# Fitting a nanobody to a PqqD family protein

A tryptophan on a helix marks this site on a PqqD family protein from Actinomycetes, with threonines and a glutamate for neighbours. Our binder is a 120-residue nanobody. Nothing here has been made or tested in a lab; structures and outcomes alike are computed.

Target: MTIEQAPVRTVYALEPDVRIRPLPEWAGALVYTPHSPDLHYLNTTAWTVLELCPGRTRDELAEAFVEFVGDTGVEPEQARELLADTVATLRKQHIIAETG

Starting nanobody: QVQLQESGGGLVQAGGSLRLSCAASGSISKFIAIGWYRQAPGKQRELVAHSYLRSYTDYADSVKGRFTISRDNAKNTVYLQMNSLKPEDTAVYYCNALRILGDDANVEYWGQGTQVTVSS

A model of the two together, with the target as the first chain:
């Protein structure tokens, strides 16, 4: 029988020492990941997800992203699929992680 | 279509202050970037300040410490507080906003501009 503990909030955060340079003229951002050394260009979608995700849980991020694009003609299911793919890429690139 | 309307420009003496406002016809919380550019006659338009979703900002080096961008999401308005104005700050100031349309598409909105003139 497991004793219930107080819930721990698992939220997205930037990986340590990640550096972000927005390039609004190109509708994107450059991101440097010094501990997995690489320079990444983020398109508008990836940049948007990066801006929305810190401090949010998986469900909070999904709700925020669906709302953020919802009045542009993107259906909620399409937005969730785009978000999931984008989060997977950002995690693979060592730009974001979940912490708790 | 979102409309952006600037106000607050005018003539001011060097060392003075002005506050520019940019009123949006829609929610500014939907912009990944919103802020200000300026263009002096015969010069390229240059970034002055942008506010991003995570509340951090980007400023041109020439205005750091003198200008402050801020948002009021409830009023759908972005402000540029300009202190310690110099004649070199004379320009038309434009509000600018960037919005994602999904699927890697985006749209950029511009206001019509407001003139700021700083006399010596």
């Amino acid at each position: 029988m497991t004793i219930e503990q107080a819930p721990v909030r698992t939220v997205y955060a930037l990986e340590p020492d990640v550096r972000i340079r927005p390039l609004p003229e190109w509708a994107g951002a450059l991101v440097y990941t010094p501990h997995s050394p690489d320079l990444h260009y983020l398109n508008t979608t990836a940049w948007t997800v990066l801006e929305l995700c810190p401090g949010r849980t998986r469900d909070e991020l999904a709700e925020a992203f669906v709302e953020f694009v919802g009045d542009t003609g993107v259906e909620p299911e399409q937005a969730r699929e785009l978000l999931a793919d984008t989060v997977a890429t950002l995690r693979k690139q060592h730009i974001i992680a979940e912490t708790g | 279509q979102v409309q952006l309307q600037e106000s607050g420009g005018g003539l001011v003496q060097a060392g003075g202050s002005l506050r520019l406002s940019c009123a949006a016809s829609g929610s500014i919380s939907k912009f990944i970037a919103i802020g200000w550019y300026r263009q002096a006659p015969g010069k390229q338009r240059e970034l002055v300040a942008h506010s991003y979703l995570r509340s951090y900002t980007d400023y041109a080096d020439s205005v750091k410490g003198r200008f402050t961008i801020s948002r009021d999401n409830a009023k759908n308005t972005v402000y540029l507080q300009m202190n310690s104005l110099k004649p070199e700050d004379t320009a038309v100031y434009y509000c600018n906003a960037l919005r994602i349309l999904g699927d890697d598409a985006n749209v950029e909105y511009w206001g019509q501009g407001t003139q700021v003139t700083v006399s010596s």

Numbering runs sequentially along each chain, without an antibody scheme. Changed residues belong to the nanobody, and the residues they touch belong to the target. Each variant is built on the running best and compared with it.

## 1. Glutamate 108 to phenylalanine

Glu108, in CDR3, has no steady target contact. Does this change reduce binding?

Prediction: No, binding holds. The ring packs against Pro24, Glu25 and Ala27, but the nanobody's Arg54 loses a backbone hydrogen bond, perhaps offsetting the gain. The starting design stays.

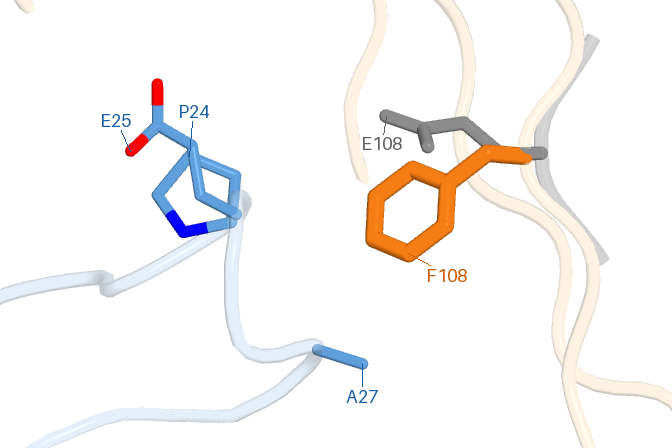
Glutamate 108 to phenylalanine near Pro24, Glu25 and Ala27, with the old side chain gray, the new one orange and target residues blue. Only one of the repeated predictions is pictured each time, with dashes for its possible hydrogen bonds; the description keeps to bonds found in a majority of the models.

## 2. Arginine 54 to alanine

In CDR2, Arg54 touches Pro54 and forms a salt bridge and backbone hydrogen bond with Glu51. How does alanine look for binding?

Prediction: Poor; binding deteriorates. Alanine keeps the backbone bond but loses Pro54 and the salt bridge, a plausible cost of removing a long, positive side chain. Arginine stays.

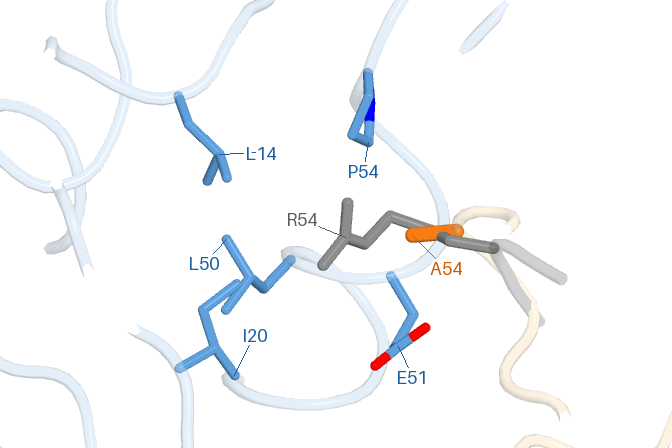
Arginine 54 to alanine near Glu51 and Pro54.

## 3. Isoleucine 32 to leucine, alanine 33 to valine, aspartate 103 to asparagine, asparagine 106 to tyrosine

In CDR1, Ile32 rests on Trp47, Thr48 and Glu51, and Ala33 grazes Trp47. In CDR3, Asp103 skims Thr45 and Leu82, and Asn106 hydrogen-bonds to Thr44. Do these changes make the nanobody bind better?

Prediction: Yes, binding goes up, giving a new running best. Leu32 keeps the same partners, Val33 and Asn103 make only glancing contact, and Tyr106 trades the hydrogen bond for packing on Ala27. Added nonpolar surface may help, but no single change can take the credit.

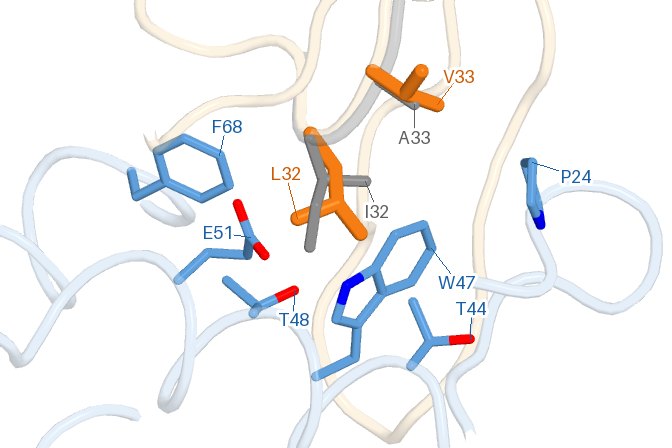
Isoleucine 32 to leucine and alanine 33 to valine near Trp47, Thr48 and Glu51.

## 4. Leucine 53 to serine

Leu53, in CDR2, nestles against Glu51, Leu52 and Phe68. Keep, cut or indifferent?

Prediction: Cut; binding worsens sharply. The nanobody no longer has a reliable modelled placement. Small, polar serine probably cannot cover this greasy patch.

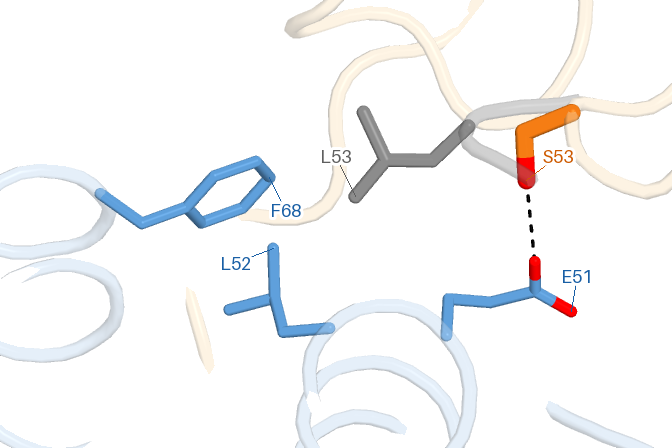
Leucine 53 to serine near Glu51, Leu52 and Phe68.

## 5. Tyrosine 52 to leucine

Tyr52, in CDR2, lies against Pro22, Pro24 and Trp47. Is binding diminished with leucine?

Prediction: Yes, diminished, so tyrosine stays. Leucine exchanges Pro24 for Glu51, and the nanobody's Tyr56 loses its hydrogen bond to Glu51. These contacts alone don't settle the cause.

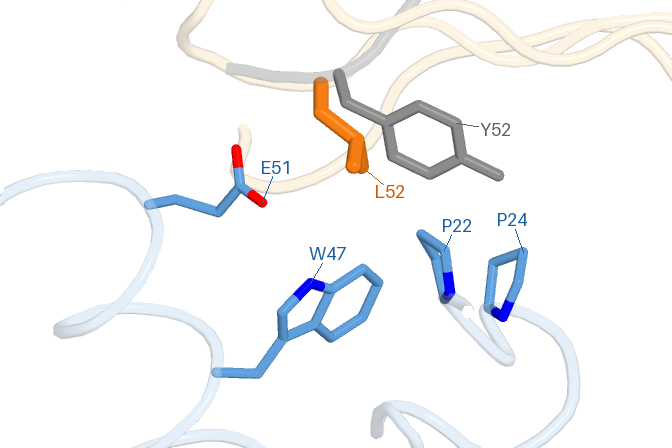
Tyrosine 52 to leucine near Pro22, Pro24, Trp47 and Glu51.

## 6. Leucine 32 to phenylalanine, tyrosine 52 to glycine, arginine 99 to tryptophan, aspartate 104 to glutamine

Leu32 and Tyr52 both touch Trp47. In CDR3, Arg99 pairs with Asp71, and Asp104 hydrogen-bonds to Asn43 and Thr45. How does binding shift, if at all?

Prediction: It shifts far downward, and the variant is dropped. No convincing complex emerges. Crowding, lost packing or lost polar bonds could each be responsible.

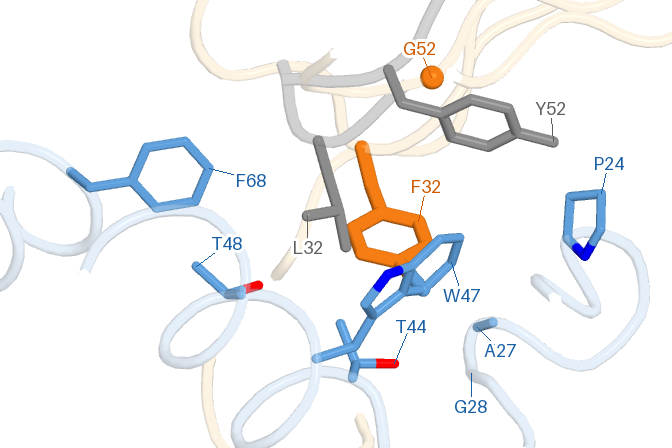
Leucine 32 to phenylalanine and tyrosine 52 to glycine near Pro24, Trp47 and Thr48.

## 7. Isoleucine 100 to leucine

Ile100, in CDR3, sits against Thr44, Thr45, Thr48 and Phe68. Does leucine reduce binding?

Prediction: No, it increases it, and this becomes the running best. Leucine keeps the threonines and reaches Phe65 and Val69 in place of Phe68. Branching farther from the backbone probably suits this hydrophobic pocket. The nanobody's Val33 also settles onto Trp47, and its Tyr106 onto Thr44.

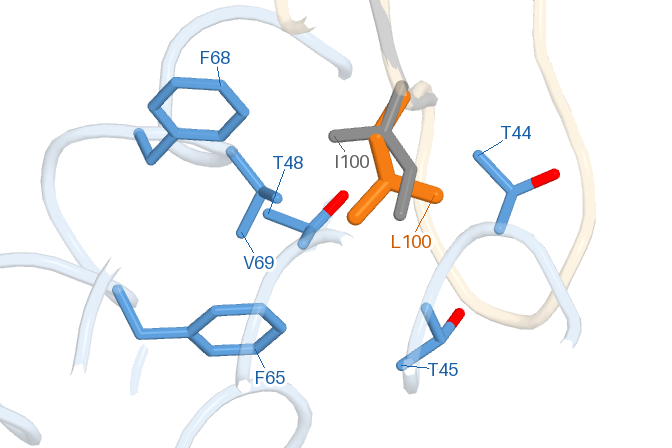
Isoleucine 100 to leucine near Thr44, Thr45, Thr48, Phe65, Phe68 and Val69.

## 8. Tyrosine 52 to valine

Tyr52 still touches Pro22, Pro24 and Trp47. How does valine look?

Prediction: Promising; binding improves, and valine is carried forward. It packs on Trp47 and Glu51. The nanobody's Arg54 and Tyr56 lose hydrogen bonds to Glu51, while its Tyr37, Gly102 and Asp104 gain contact with Glu25, Thr72 and Leu82 respectively. Compact valine may allow a reseating that longer leucine does not, though the two are tried in different backgrounds.

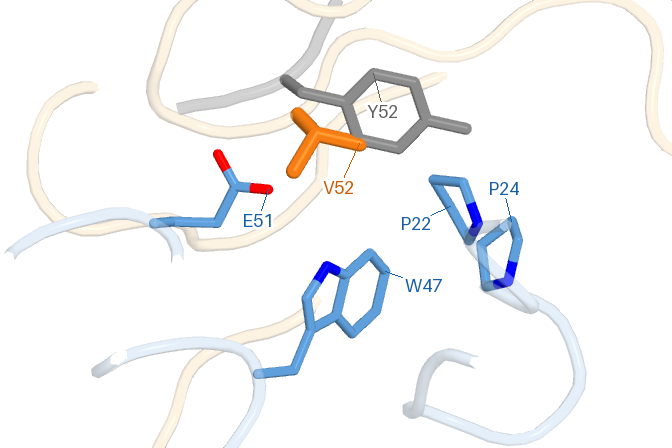
Tyrosine 52 to valine near Pro22, Pro24, Trp47 and Glu51.

## 9. Serine 29 to tyrosine, phenylalanine 31 to tryptophan, leucine 32 to alanine, aspartate 104 to leucine

In CDR1, Ser29 and Phe31 brush Phe68, and Leu32 covers Trp47 and Thr48. Asp104 hydrogen-bonds to Thr45 and touches Leu82. Does this set bind better?

Prediction: No, it binds far worse and is discarded. Its placement is uncertain. Lost packing at 32 and the lost hydrogen bond at 104 are suspects, as is the added bulk.

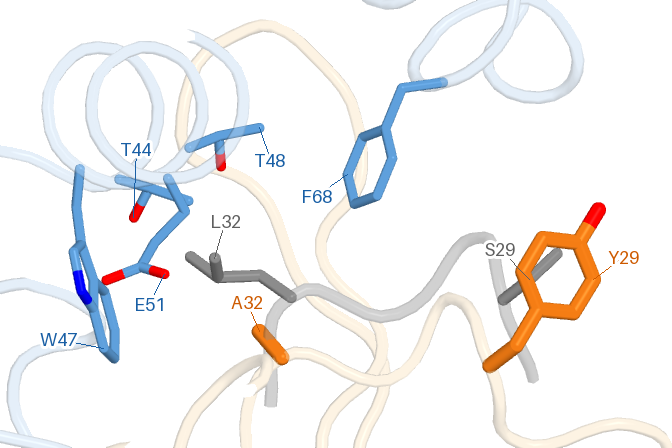
Leucine 32 to alanine and serine 29 to tyrosine near Trp47, Thr48 and Phe68.

## 10. Tyrosine 106 to phenylalanine

Tyr106 leans on Ala27 and Thr44. Keep, cut or indifferent?

Prediction: Indifferent; binding is flat. Phenylalanine keeps the same partners, suggesting the hydroxyl adds little. Tyrosine stays.

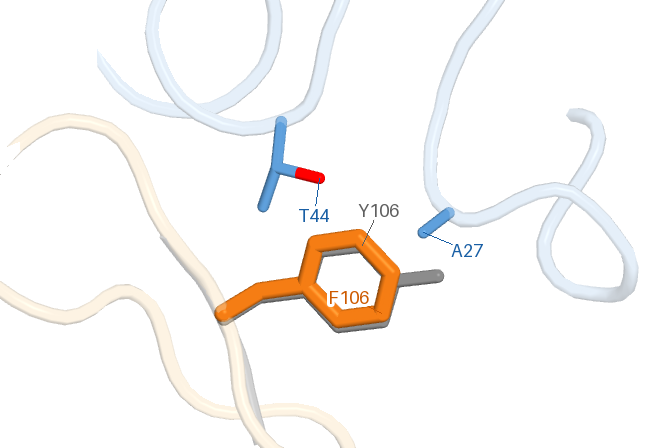
Tyrosine 106 to phenylalanine near Ala27 and Thr44.

## 11. Leucine 32 to methionine, valine 33 to isoleucine, tyrosine 56 to serine, arginine 99 to serine

Leu32 and Val33 press on Trp47, CDR2's Tyr56 rests on Pro22, and Arg99 pairs with Asp71. Is binding diminished?

Prediction: Yes, greatly, so the running best stands. No dependable arrangement is found. The serines give up a ring and a charge, but reshaping beside Trp47 could equally be at fault.

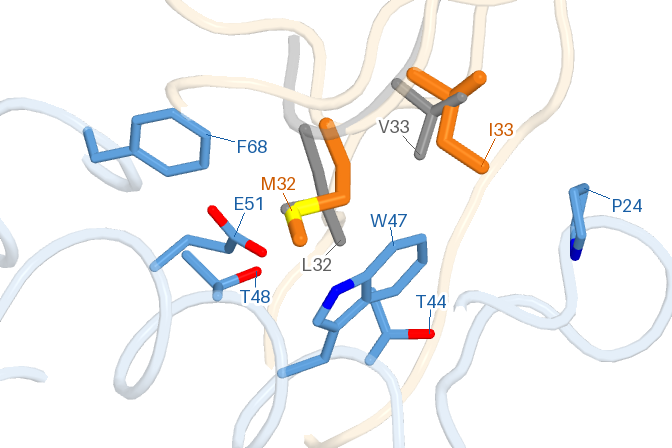
Leucine 32 to methionine and valine 33 to isoleucine near Trp47, Thr48 and Glu51.

## 12. Glutamate 108 to phenylalanine

Glu108 still lacks a steady partner. How does binding shift in the current background?

Prediction: It shifts upward, making a new running best. Phe108 packs on Ala27, and the nanobody's Leu98 gains Thr44. The same change is neutral in variant 1, so its value seems to depend on the surrounding interface.

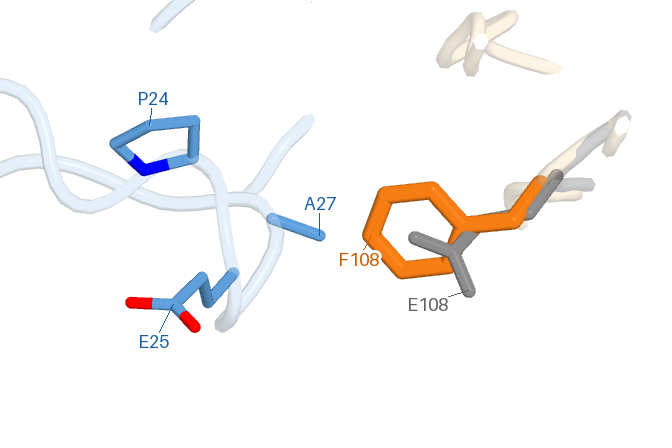
Glutamate 108 to phenylalanine near Pro24, Glu25 and Ala27.

## 13. Lysine 30 to phenylalanine

Lys30, in CDR1, forms salt bridges with Glu67 and Asp71 and hydrogen-bonds to Glu67's backbone. Does phenylalanine reduce binding?

Prediction: No, binding holds. Packing on Glu67 and Phe68 may compensate for the lost charge pairs. Lysine stays.

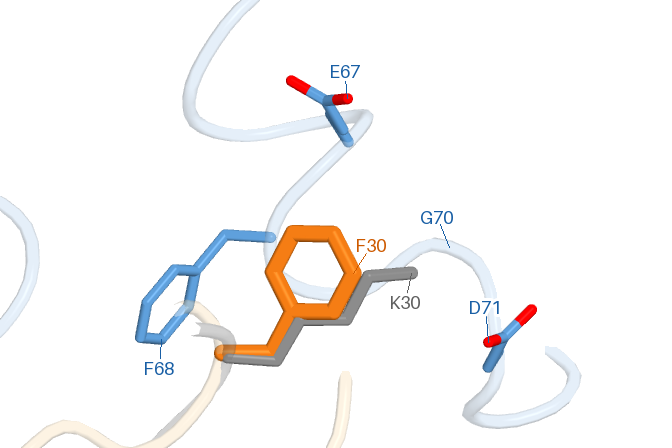
Lysine 30 to phenylalanine near Glu67, Phe68 and Asp71.

## 14. Phenylalanine 31 to methionine

Phe31 only grazes Phe68. How does methionine look?

Prediction: Unremarkable, with binding unchanged. Methionine is just as peripheral, and phenylalanine stays.

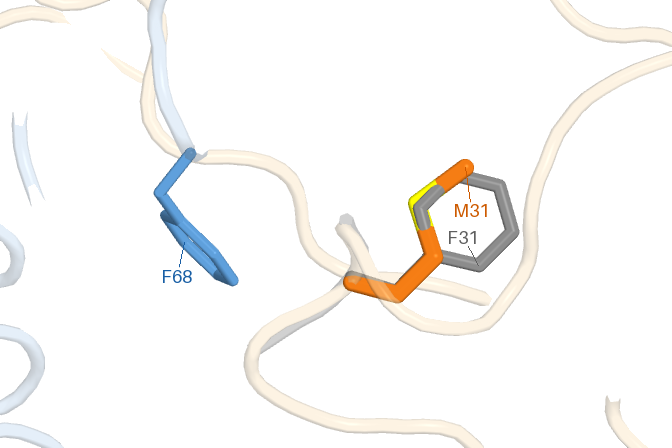
Phenylalanine 31 to methionine near Phe68.

## 15. Serine 29 to threonine

Ser29 makes faint contact with Phe68. Does threonine bind better?

Prediction: No, binding stays about the same. The extra methyl group finds no new partner, and serine stays.

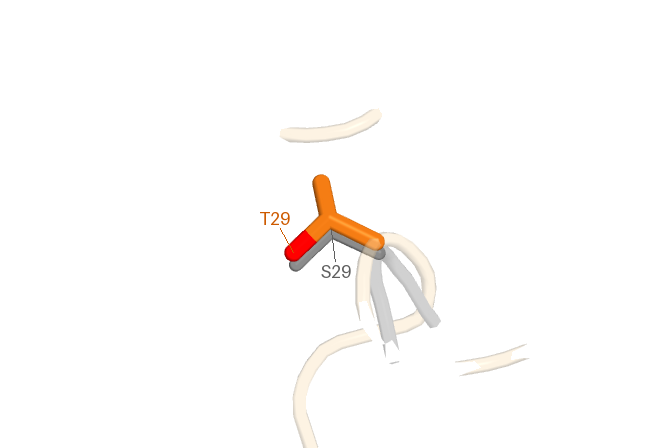
Serine 29 to threonine, with no target residue close enough to draw.

## 16. Aspartate 104 to asparagine

Asp104 hydrogen-bonds to Thr45 and rests on Leu82. Keep, cut or indifferent?

Prediction: Indifferent; binding is flat. Asparagine preserves both interactions, so the charge appears dispensable. Aspartate stays.

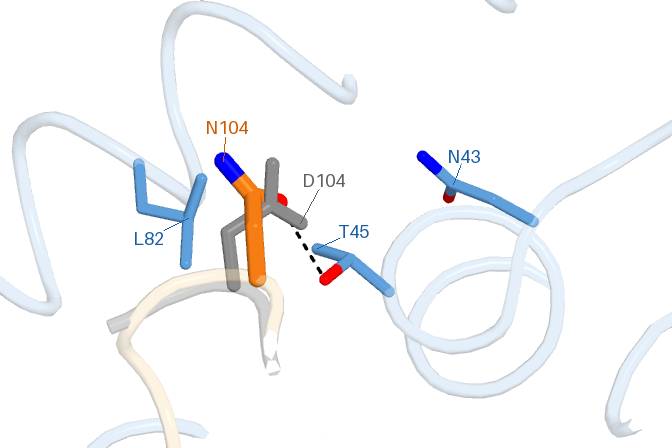
Aspartate 104 to asparagine near Asn43, Thr45 and Leu82.

## 17. Arginine 99 to lysine

Arg99 now hydrogen-bonds to Gly70's backbone. Is binding diminished with lysine?

Prediction: No, it is about the same. Lys99 forms a salt bridge with Asp71 while the nanobody's Lys30 loses its own, probably an even trade. Arginine stays.

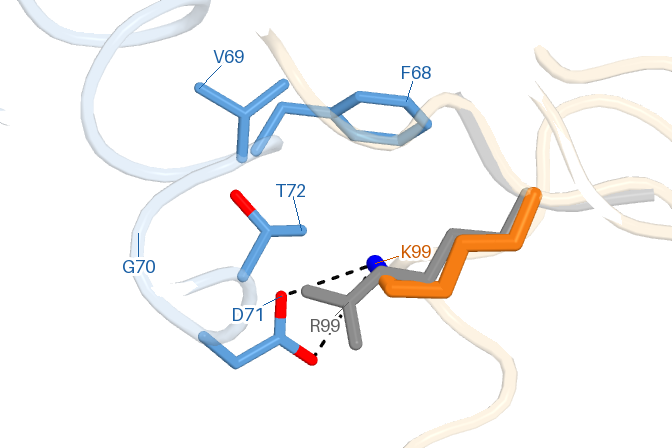
Arginine 99 to lysine near Gly70, Asp71 and Thr72.

## 18. Lysine 30 to aspartate, asparagine 103 to valine, aspartate 104 to tyrosine, phenylalanine 108 to arginine

Lys30 pairs with Glu67 and Asp71, Asn103 skims Val74, Asp104 bonds to Thr45, and Phe108 covers Ala27. How does binding shift?

Prediction: It shifts far downward, and the variant is dropped. Asp30 puts negative charge beside Asp71, Tyr104 loses the hydrogen bond, and Arg108 leaves Ala27 for Pro24's backbone. Val103 gains packing on Val74 and Leu82. Repulsion likely contributes, but is not isolated.

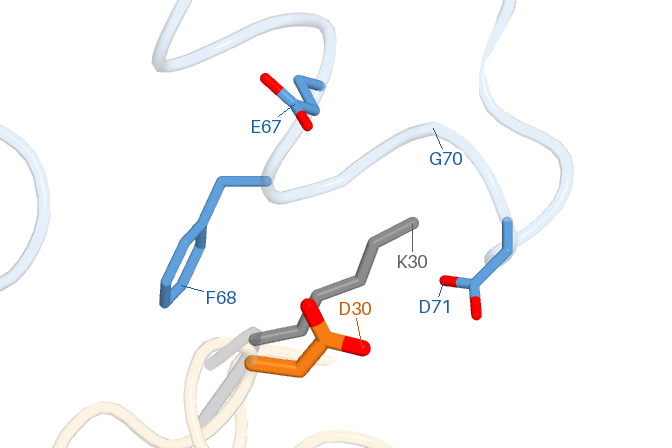
Lysine 30 to aspartate near Glu67, Phe68 and Asp71.

## What this target wants

Variant 12 is the overall best, with a confidently modelled interface and far better predicted binding than the start. It carries the changes from variants 3, 7, 8 and 12.

Final nanobody: QVQLQESGGGLVQAGGSLRLSCAASGSISKFLVIGWYRQAPGKQRELVAHSVLRSYTDYADSVKGRFTISRDNAKNTVYLQMNSLKPEDTAVYYCNALRLLGNDAYVFYWGQGTQVTVSS

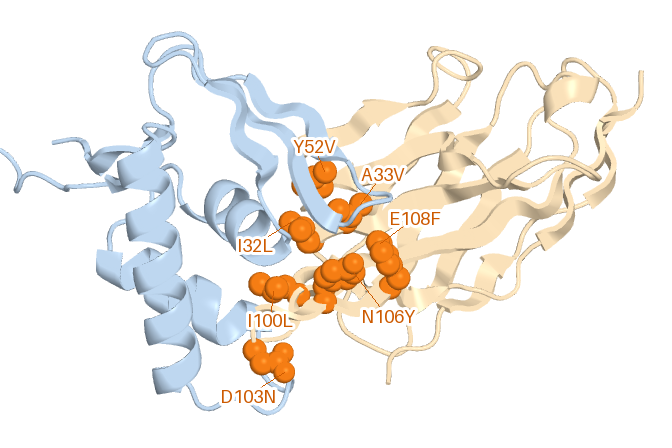
The final complex, with the target pale blue, the nanobody pale orange and side chains that differ from the start as orange spheres.

The predictions favor well-fitted aliphatic side chains at the core. The nanobody's Leu32, Val33 and Val52 surround the target's Trp47, its Leu53 covers Leu52 and Phe68, and its Leu100 reaches Phe65 and Val69. Shape matters: leucine beats isoleucine at 100, yet loses to tyrosine at 52.

Around that core, they favor aromatic rings at nanobody positions 106 and 108 against the target's Ala27, and a small hydrogen-bonding residue at 104 for Thr45. Facing the target's acidic Glu67 and Asp71, arginine or lysine serves at 99, and lysine or phenylalanine at 30. Positions 29 and 31 tolerate modest changes.

They argue against serine at 53 and, at least in the starting design, alanine at 54. Negative charge near the target's Asp71 and several simultaneous changes around its Trp47 that remove packing also look risky, though that evidence comes only from combined changes.